# Editing a minibinder against a DUF4440 domain-containing protein

The target, a DUF4440 domain-containing protein: MGETRAESVVRELYRDLLTAWNERDAERFAGLFAEDGVLVGFDGSQVDASDIGKHLAPIFQDHPTATYVARIRELRILGPGAVLLRSVAGMIPPGGDSLDPAVNAVQTLVAERRLPGWRVILFQSTPAQYHGRPEAAAAHTAELASQATNAQLLT

The starting design, a 65-residue minibinder: KELTEEEKKIIEAADRLAVFLFQFAPFSLSSSDEDPEEKEAKKKLYDRLYEIYMELRKEVKKILQ

A model of the two together, with the target as the first chain:
Amino acid sequence: MGETRAESVVRELYRDLLTAWNERDAERFAGLFAEDGVLVGFDGSQVDASDIGKHLAPIFQDHPTATYVARIRELRILGPGAVLLRSVAGMIPPGGDSLDPAVNAVQTLVAERRLPGWRVILFQSTPAQYHGRPEAAAAHTAELASQATNAQLLT
Amino acid sequence: KELTEEEKKIIEAADRLAVFLFQFAPFSLSSSDEDPEEKEAKKKLYDRLYEIYMELRKEVKKILQ
């Protein structure tokens, strides 16, 4: 069974979002959000779409950042022109060659169809610390490890 | 292999720094409109923590060999 056009577009939108982060391109990253969209950071910061580029540009300019590897868990059509995406993500620290389980995350993205195309309404990441459950942390990283070894951003 | 208490502390410190440097700092330390002195201080802090992280990662690699 194939995925719908909406699901395919939102998968590509999520790929573009993570690609922009991995390329440290704050303007491209911000441009994928709708004008009323929100980025929720790992620390709970809620950054309105108009501020995302200004928020991230200094970090990308001045600091090394880790790169994402991710796997989509679910693409769910919520209605006409609305899709929810859930994923598991891991990161490879700068100068490293493998995932660091300490910075695993789970992510949620909501997208809406806007003119001229689909845009991110919400992107939220939750650190996946798995306190007291080291086997869950290892399983999370293991799920992503073949992608990281093959330099594949998203499957 | 059983780790010493010191080895456990080194690994934990490296993990906590990774969380801060790669998950939290992109959201908690950035501002495009900051006073230049404050911006420079945040950059120096980040660079110092990153150097410490890299040294701890070298120690972790030795511990886990």

The binder met the target with two helices and the loop between them. Its first helix lay against target Phe42 and the loop around Val103, its own loop against target Trp21, His55 and Ile59, and its second helix along target Pro64, Pro94 and Asp100.

Every structure and every effect on binding described here was predicted by computation, not measured. Each variant was compared with its parent, the best design up to that point. Edited residues always belong to the binder.

## Phe27 to Glu and Lys39 to Arg

Phe27, in the loop, packed against target Trp21, Leu39, Gly41 and Phe42, while Lys39, in the second helix, grazed target Asp62. The variant was far less likely to bind, by the model, and had no reliable pose. Putting a carboxylate in a hydrophobic patch was probably the costlier edit, though the two were not separated.

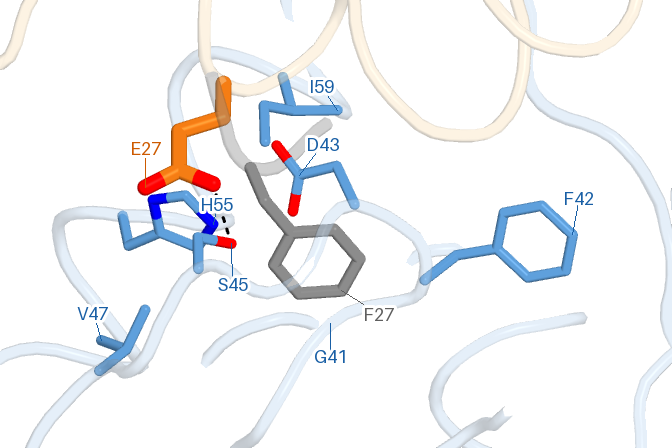
Phe27 to Glu near target Gly41, Phe42 and His55, with the old side chain gray, the new one orange and target residues blue. Dashes in these pictures mark polar contacts in a single prediction; the text goes by what most predictions agree on, which may be fewer bonds.

## Gln23 to Arg and Tyr50 to Arg

Gln23, in the first helix, packed on target Phe42, Val103 and Pro127 and hydrogen-bonded to the backbone of Val103 and Asn104. Tyr50, in the second helix, rested on target Pro64 and Pro94. Predicted affinity fell. Arg23 reached target Met91 and Tyr68 but lost Pro127 and the Asn104 bond, and Arg50 lost Pro94. Either loss could have mattered.

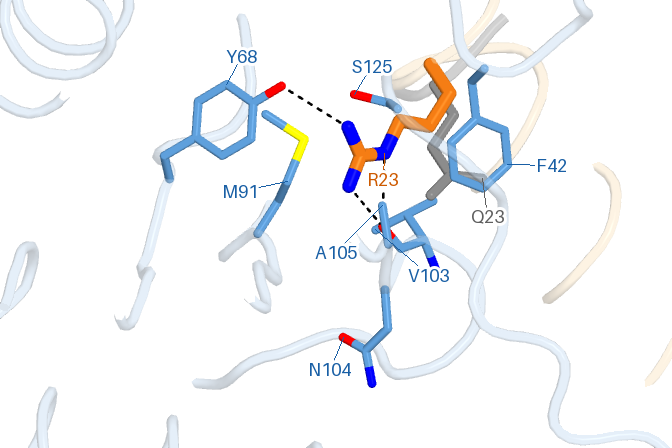
Gln23 to Arg among target Phe42, Tyr68, Met91 and Val103.

## Ala25 to Pro

Ala25, at the end of the first helix, only brushed target Ile59. The edit was predicted to be very harmful, leaving no dependable complex. Proline lacks a backbone NH and may have distorted the helix where it led into the loop.

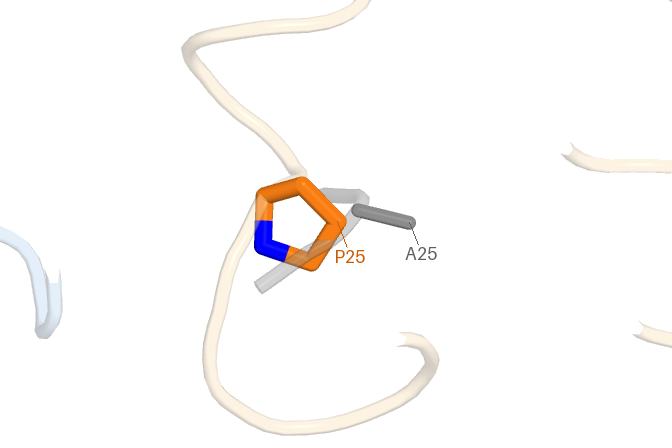
Ala25 to Pro, with no target residue near enough to be drawn.

## Gln23 to Val and Phe24 to Asn

Gln23 bonded to the target backbone, and its neighbor Phe24 packed on target Phe42 and Asp43. Predicted affinity dropped sharply, and the model could not place the binder with confidence. Valine's side chain cannot hydrogen-bond and asparagine offers little nonpolar surface, so both edits plausibly loosened the hold around target Phe42.

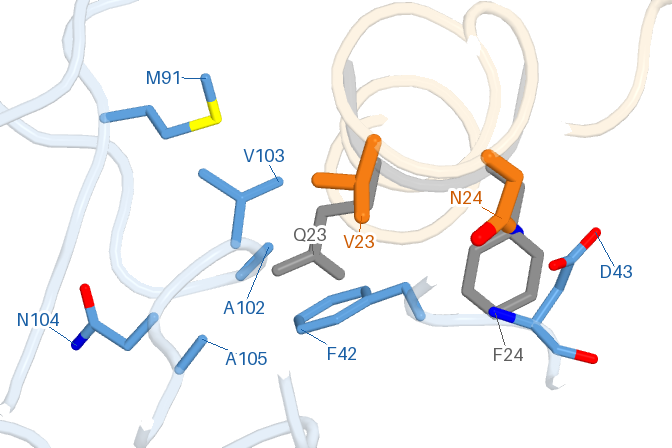
Gln23 to Val and Phe24 to Asn beside target Phe42, Asp43 and Val103.

## Gln23 to Gly

Here the side chain that reached target Val103, Asn104 and Pro127 was removed with no other edit. The variant was predicted to bind more weakly. Gly23 made only glancing contacts and neither hydrogen bond, suggesting that glutamine's reach and amide were useful, although glycine may also have destabilized the helix.

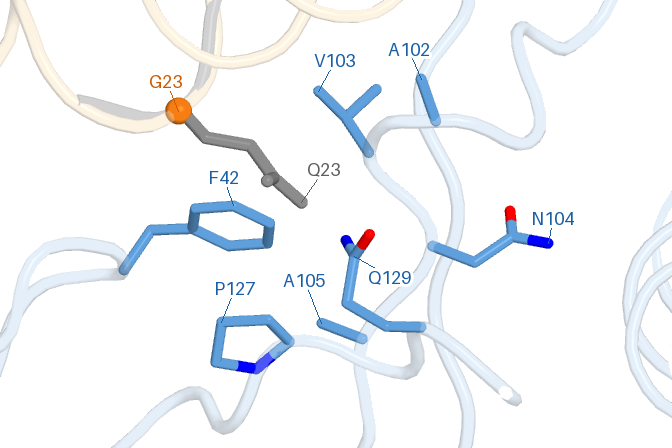
Gln23 to Gly opposite target Phe42, Val103 and Asn104.

## Val19 to Leu and Ser32 to His

Val19, in the first helix, packed on target Ala102; Ser32, in the loop, had no lasting target contact. The pair was predicted to be severely harmful, and no trustworthy pose emerged. Leucine may have been too long for the space, but histidine could equally have disturbed the loop.

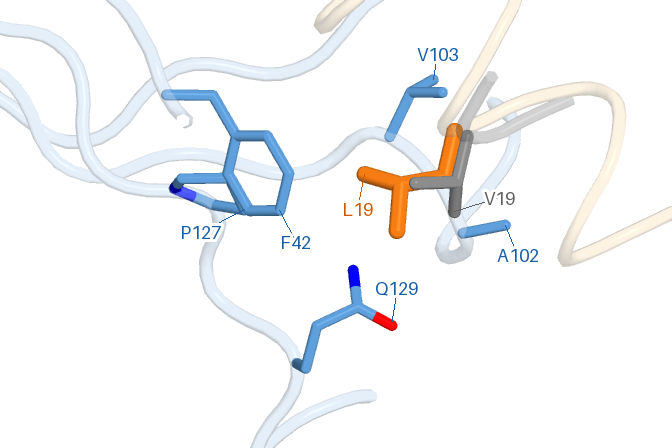
Val19 to Leu near target Phe42, Ala102 and Val103.

## Ser30 to Phe

Ser30, in the loop, touched target His55 and Ile59 and hydrogen-bonded to the His55 backbone. By the model, the variant was less likely to bind. Phe30 packed on target Ile59 and His63 but left His55, and binder Pro26 came off target Trp21. The bulky ring seemed to have shifted the loop.

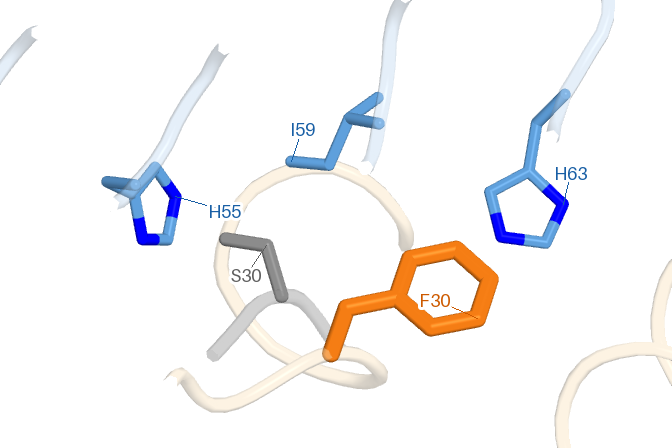
Ser30 to Phe beside target His55, Ile59 and His63.

## Val19 to Trp and Tyr50 to Phe

Val19 sat against target Ala102, and Tyr50 against target Pro64 and Pro94. Predicted binding was much weaker, with no convincing pose. Tyr50 lost only a hydroxyl, so crowding by the large indole at position 19 was the likelier, though unproven, cause.

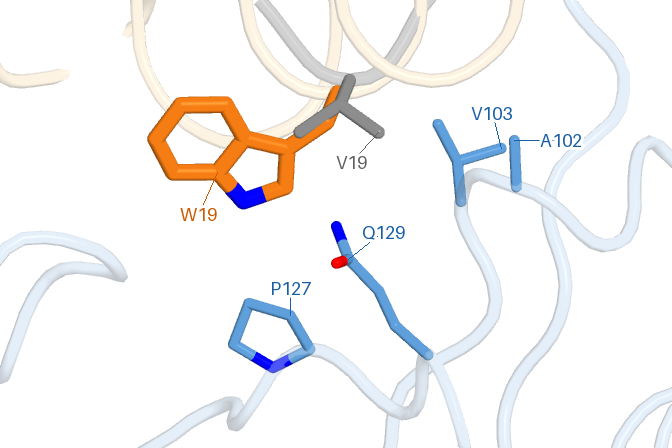
Val19 to Trp near target Ala102, Val103 and Pro127.

## Pro26 to Val

Pro26 opened the loop and packed on target Trp21 and Ile59. Predicted affinity fell steeply, and the binder's position became uncertain. Valine is also small and nonpolar, so the missing property was probably proline's rigid ring, which may have positioned binder Phe27.

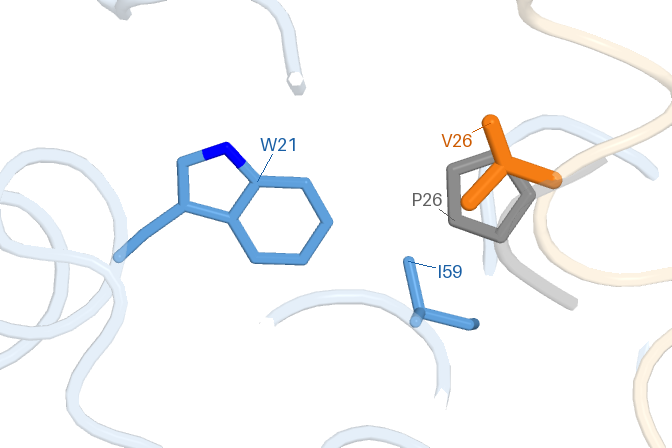
Pro26 to Val next to target Trp21 and Ile59.

## Ala14 to Lys and Lys39 to Arg

Ala14, in the first helix, made no steady target contact, and Lys39 just reached target Asp62. The variant was predicted to bind more tightly and became the parent, carrying both edits forward.

Lys14 formed a salt bridge with target Asp100. Arg39 formed one with target Asp62, hydrogen-bonded to Gln61 and packed on Pro58. Binder Tyr53 and Arg57 also gained hydrogen bonds to the target. Pairing long basic side chains with the aspartates probably helped, though neither edit could be credited alone. The result also pointed to Glu27 as the problem in the first variant.

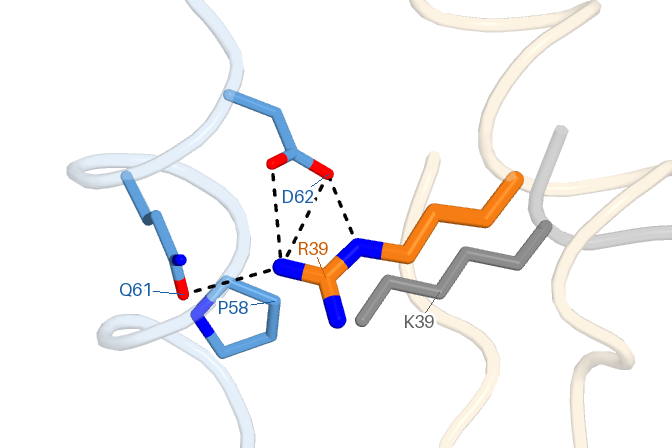
Lys39 to Arg beside target Pro58, Gln61 and Asp62.

## Ser30 to Phe in the new parent

In this parent, Ser30 only skimmed target His55. The edit was predicted to be strongly harmful. Phe30 again found target Ile59 and His63, but binder Gln23 lost its bond to target Asn104, binder Phe24 left target Phe42, and binder Arg39 lost its bond to target Gln61. With no serine hydrogen bond to lose this time, displacement by the ring was the better explanation.

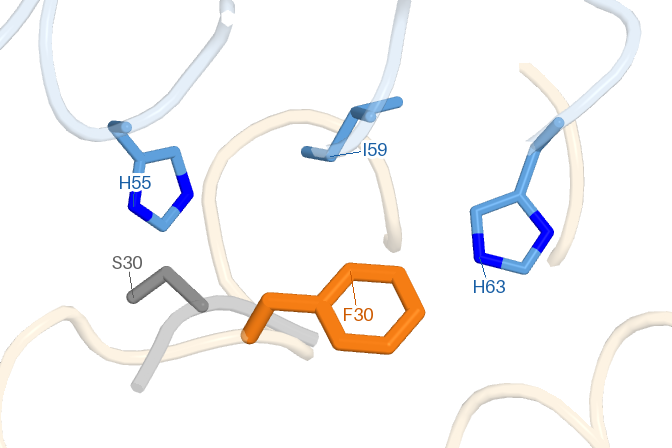
Ser30 to Phe with target His55, Ile59 and His63.

## Ser30 to Phe and Tyr50 to Leu

Ser30 lay at the edge of target His55, while Tyr50 packed on target Pro64 and Pro94 and now hydrogen-bonded to the Pro94 backbone. Together the edits were predicted to be harmless but no help, and the parent stayed. Phe30 took its earlier contacts, Leu50 kept both prolines, and binder Phe27 lost target Trp21 and Phe42. Since Phe30 alone had been costly, leucine apparently offset it.

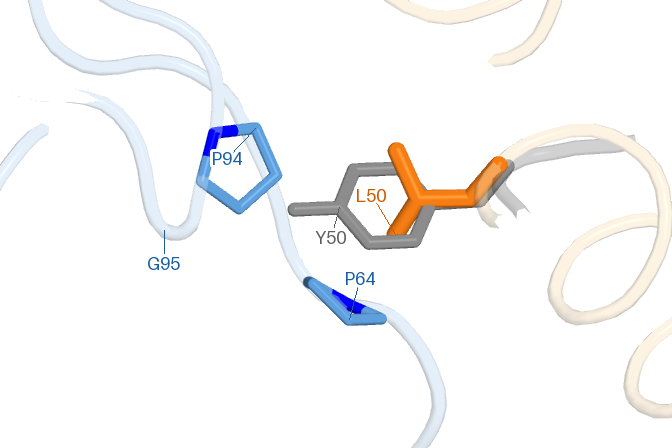
Tyr50 to Leu near target Pro64, Pro94 and Gly95.

## Pro26 to Ile and Ser30 to Leu

Pro26 packed on target Trp21, with a backbone hydrogen bond to target His55, which Ser30 hardly touched. Predicted affinity declined. Both new side chains settled on target Ile59, and the backbone of Leu30 took over the His55 bond. Binder positions 26 and 27 both lost target Trp21, and binder Gln23 lost target Pro127 and its Asn104 bond. Either edit may have reshaped the loop.

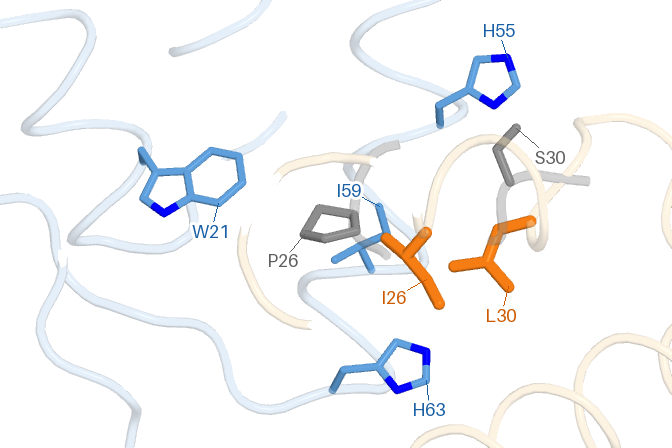
Pro26 to Ile and Ser30 to Leu around target Trp21, His55 and Ile59.

## Gln23 to Trp and Ser30 to Asp

Gln23 bonded to the backbone of target Val103 and Asn104, and Ser30 lightly touched target His55. The model made this variant less likely to bind. Trp23 preserved the packing and the Val103 bond but not the Asn104 bond, and Asp30 made no steady contact. The missing bond was a plausible cost, but so was the new charge.

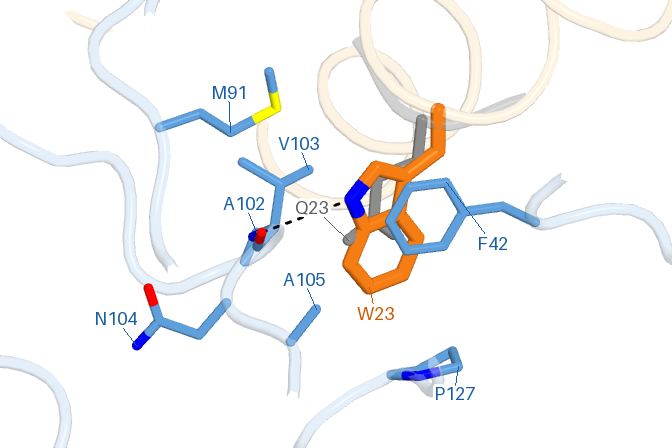
Gln23 to Trp among target Phe42, Val103, Asn104 and Pro127.

## Asp15 to Met and Arg57 to Lys

Asp15, in the first helix, packed on target Ala102, close to the like charge of target Asp100. Arg57, in the second helix, formed a salt bridge with that aspartate and hydrogen bonds to target Ser98 and Leu99. The variant was predicted to bind far more weakly.

Met15 kept its packing without the repulsion, but Lys57 merely grazed target Pro94, and binder Lys61 lost its salt bridge with target Asp97. Lysine is shorter than arginine and has fewer hydrogen-bond donors, which may explain the lost contacts, although Met15 could have shared in the cost.

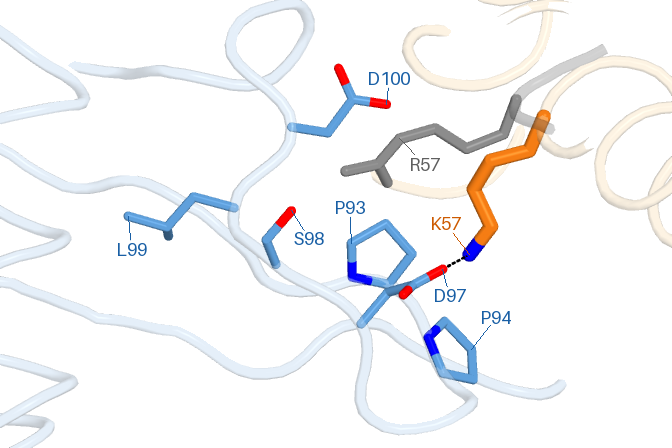
Arg57 to Lys near target Pro94, Ser98, Leu99 and Asp100.

## Tyr50 to Phe and Arg57 to Trp

Tyr50 bonded to the backbone of target Pro94, and Arg57 engaged target Ser98, Leu99 and Asp100. Predicted affinity was essentially unchanged, so the parent was kept. Phe50 retained both target prolines and Trp57 packed on target Asp100, but the polar contacts of both positions were gone. Arginine's network was therefore not indispensable; perhaps a broad, flat side chain could substitute, or Phe50 compensated.

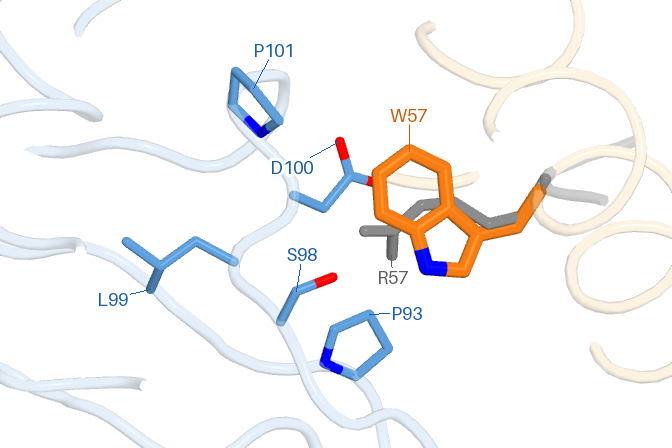
Tyr50's partner edit, Arg57 to Trp, beside target Pro93, Ser98 and Asp100.

## Tyr50 to Leu

Tyr50, with its packing on target Pro64 and Pro94 and its bond to the Pro94 backbone, was now replaced alone. The edit was predicted to be helpful, and this variant became the parent. Leu50 kept both prolines, gave up the hydrogen bond and added nothing, so the contacts did not explain the gain. A smaller nonpolar side chain may simply have fitted better between the proline rings.

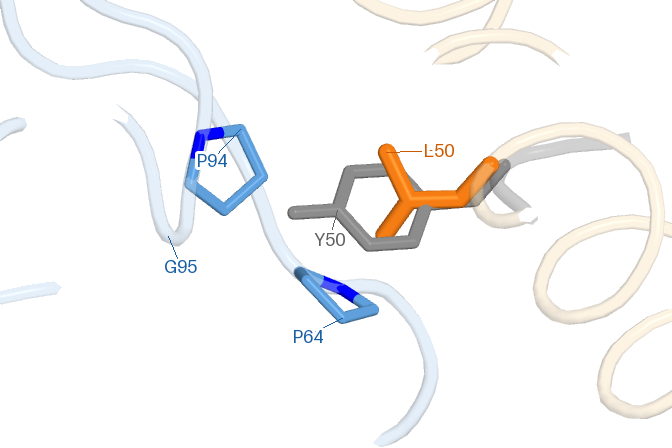
Tyr50 to Leu with target Pro64, Pro94 and Gly95.

## Ala18 to Gly

Ala18, in the first helix, was in faint contact with target Asp100, Ala102 and Val103. The edit was predicted to be neutral and was not carried forward. Gly18 still brushed target Val103, and the methyl group had apparently contributed little.

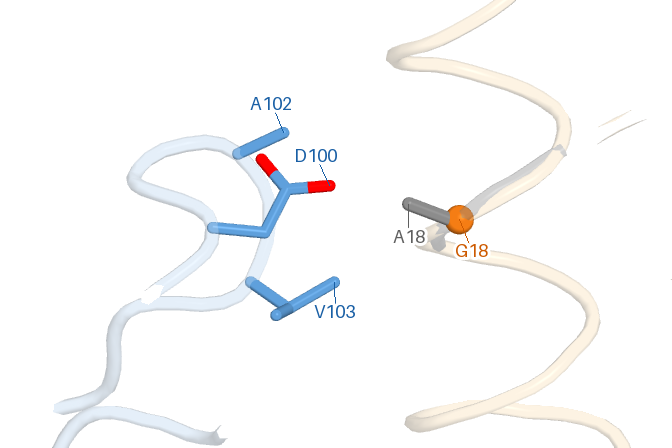
Ala18 to Gly opposite target Asp100, Ala102 and Val103.

## The final design

The best design overall: KELTEEEKKIIEAKDRLAVFLFQFAPFSLSSSDEDPEEREAKKKLYDRLLEIYMELRKEVKKILQ

It carried Ala14 to Lys, Lys39 to Arg and Tyr50 to Leu. The model was confident in its interface and rated it far more likely to bind than the starting design.

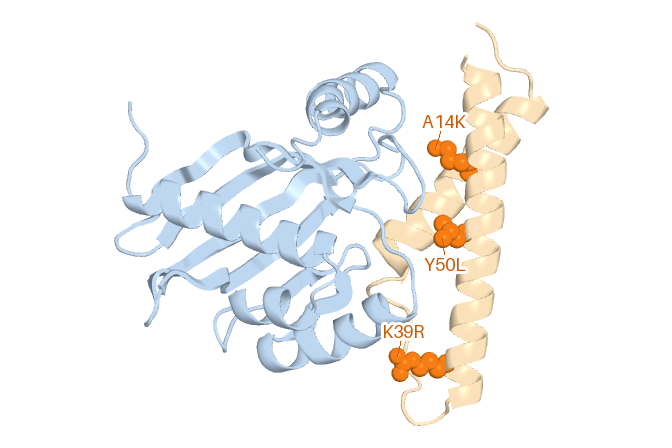
The final complex, with the target pale blue, the binder pale orange and the side chains that differ from the start as orange spheres.

## What the target wants from a binder

At the center, the predictions favored binder Phe24 and Phe27 against the hydrophobic surface around target Phe42, rigid Pro26 on target Trp21, and Gln23 bonding to the backbone of target Val103 and Asn104. Binder Phe22, Tyr46 and Tyr53, never edited, laid aromatic rings on the target's proline-bearing loops, where position 50 did better with leucine than tyrosine.

At the edges, the predictions favored long basic side chains facing the target's aspartates: binder Lys14 and Arg57 near Asp100, and binder Arg39 at Asp62. Tryptophan was tolerated at binder position 57 alongside Phe50.

They argued against proline at binder position 25, replacing Gln23 or Pro26, and, in most settings, bulk at position 30. With less certainty, because these edits came in pairs, they disfavored a charge at binder position 27, a small polar residue at 24, larger side chains at 19 and lysine at 57.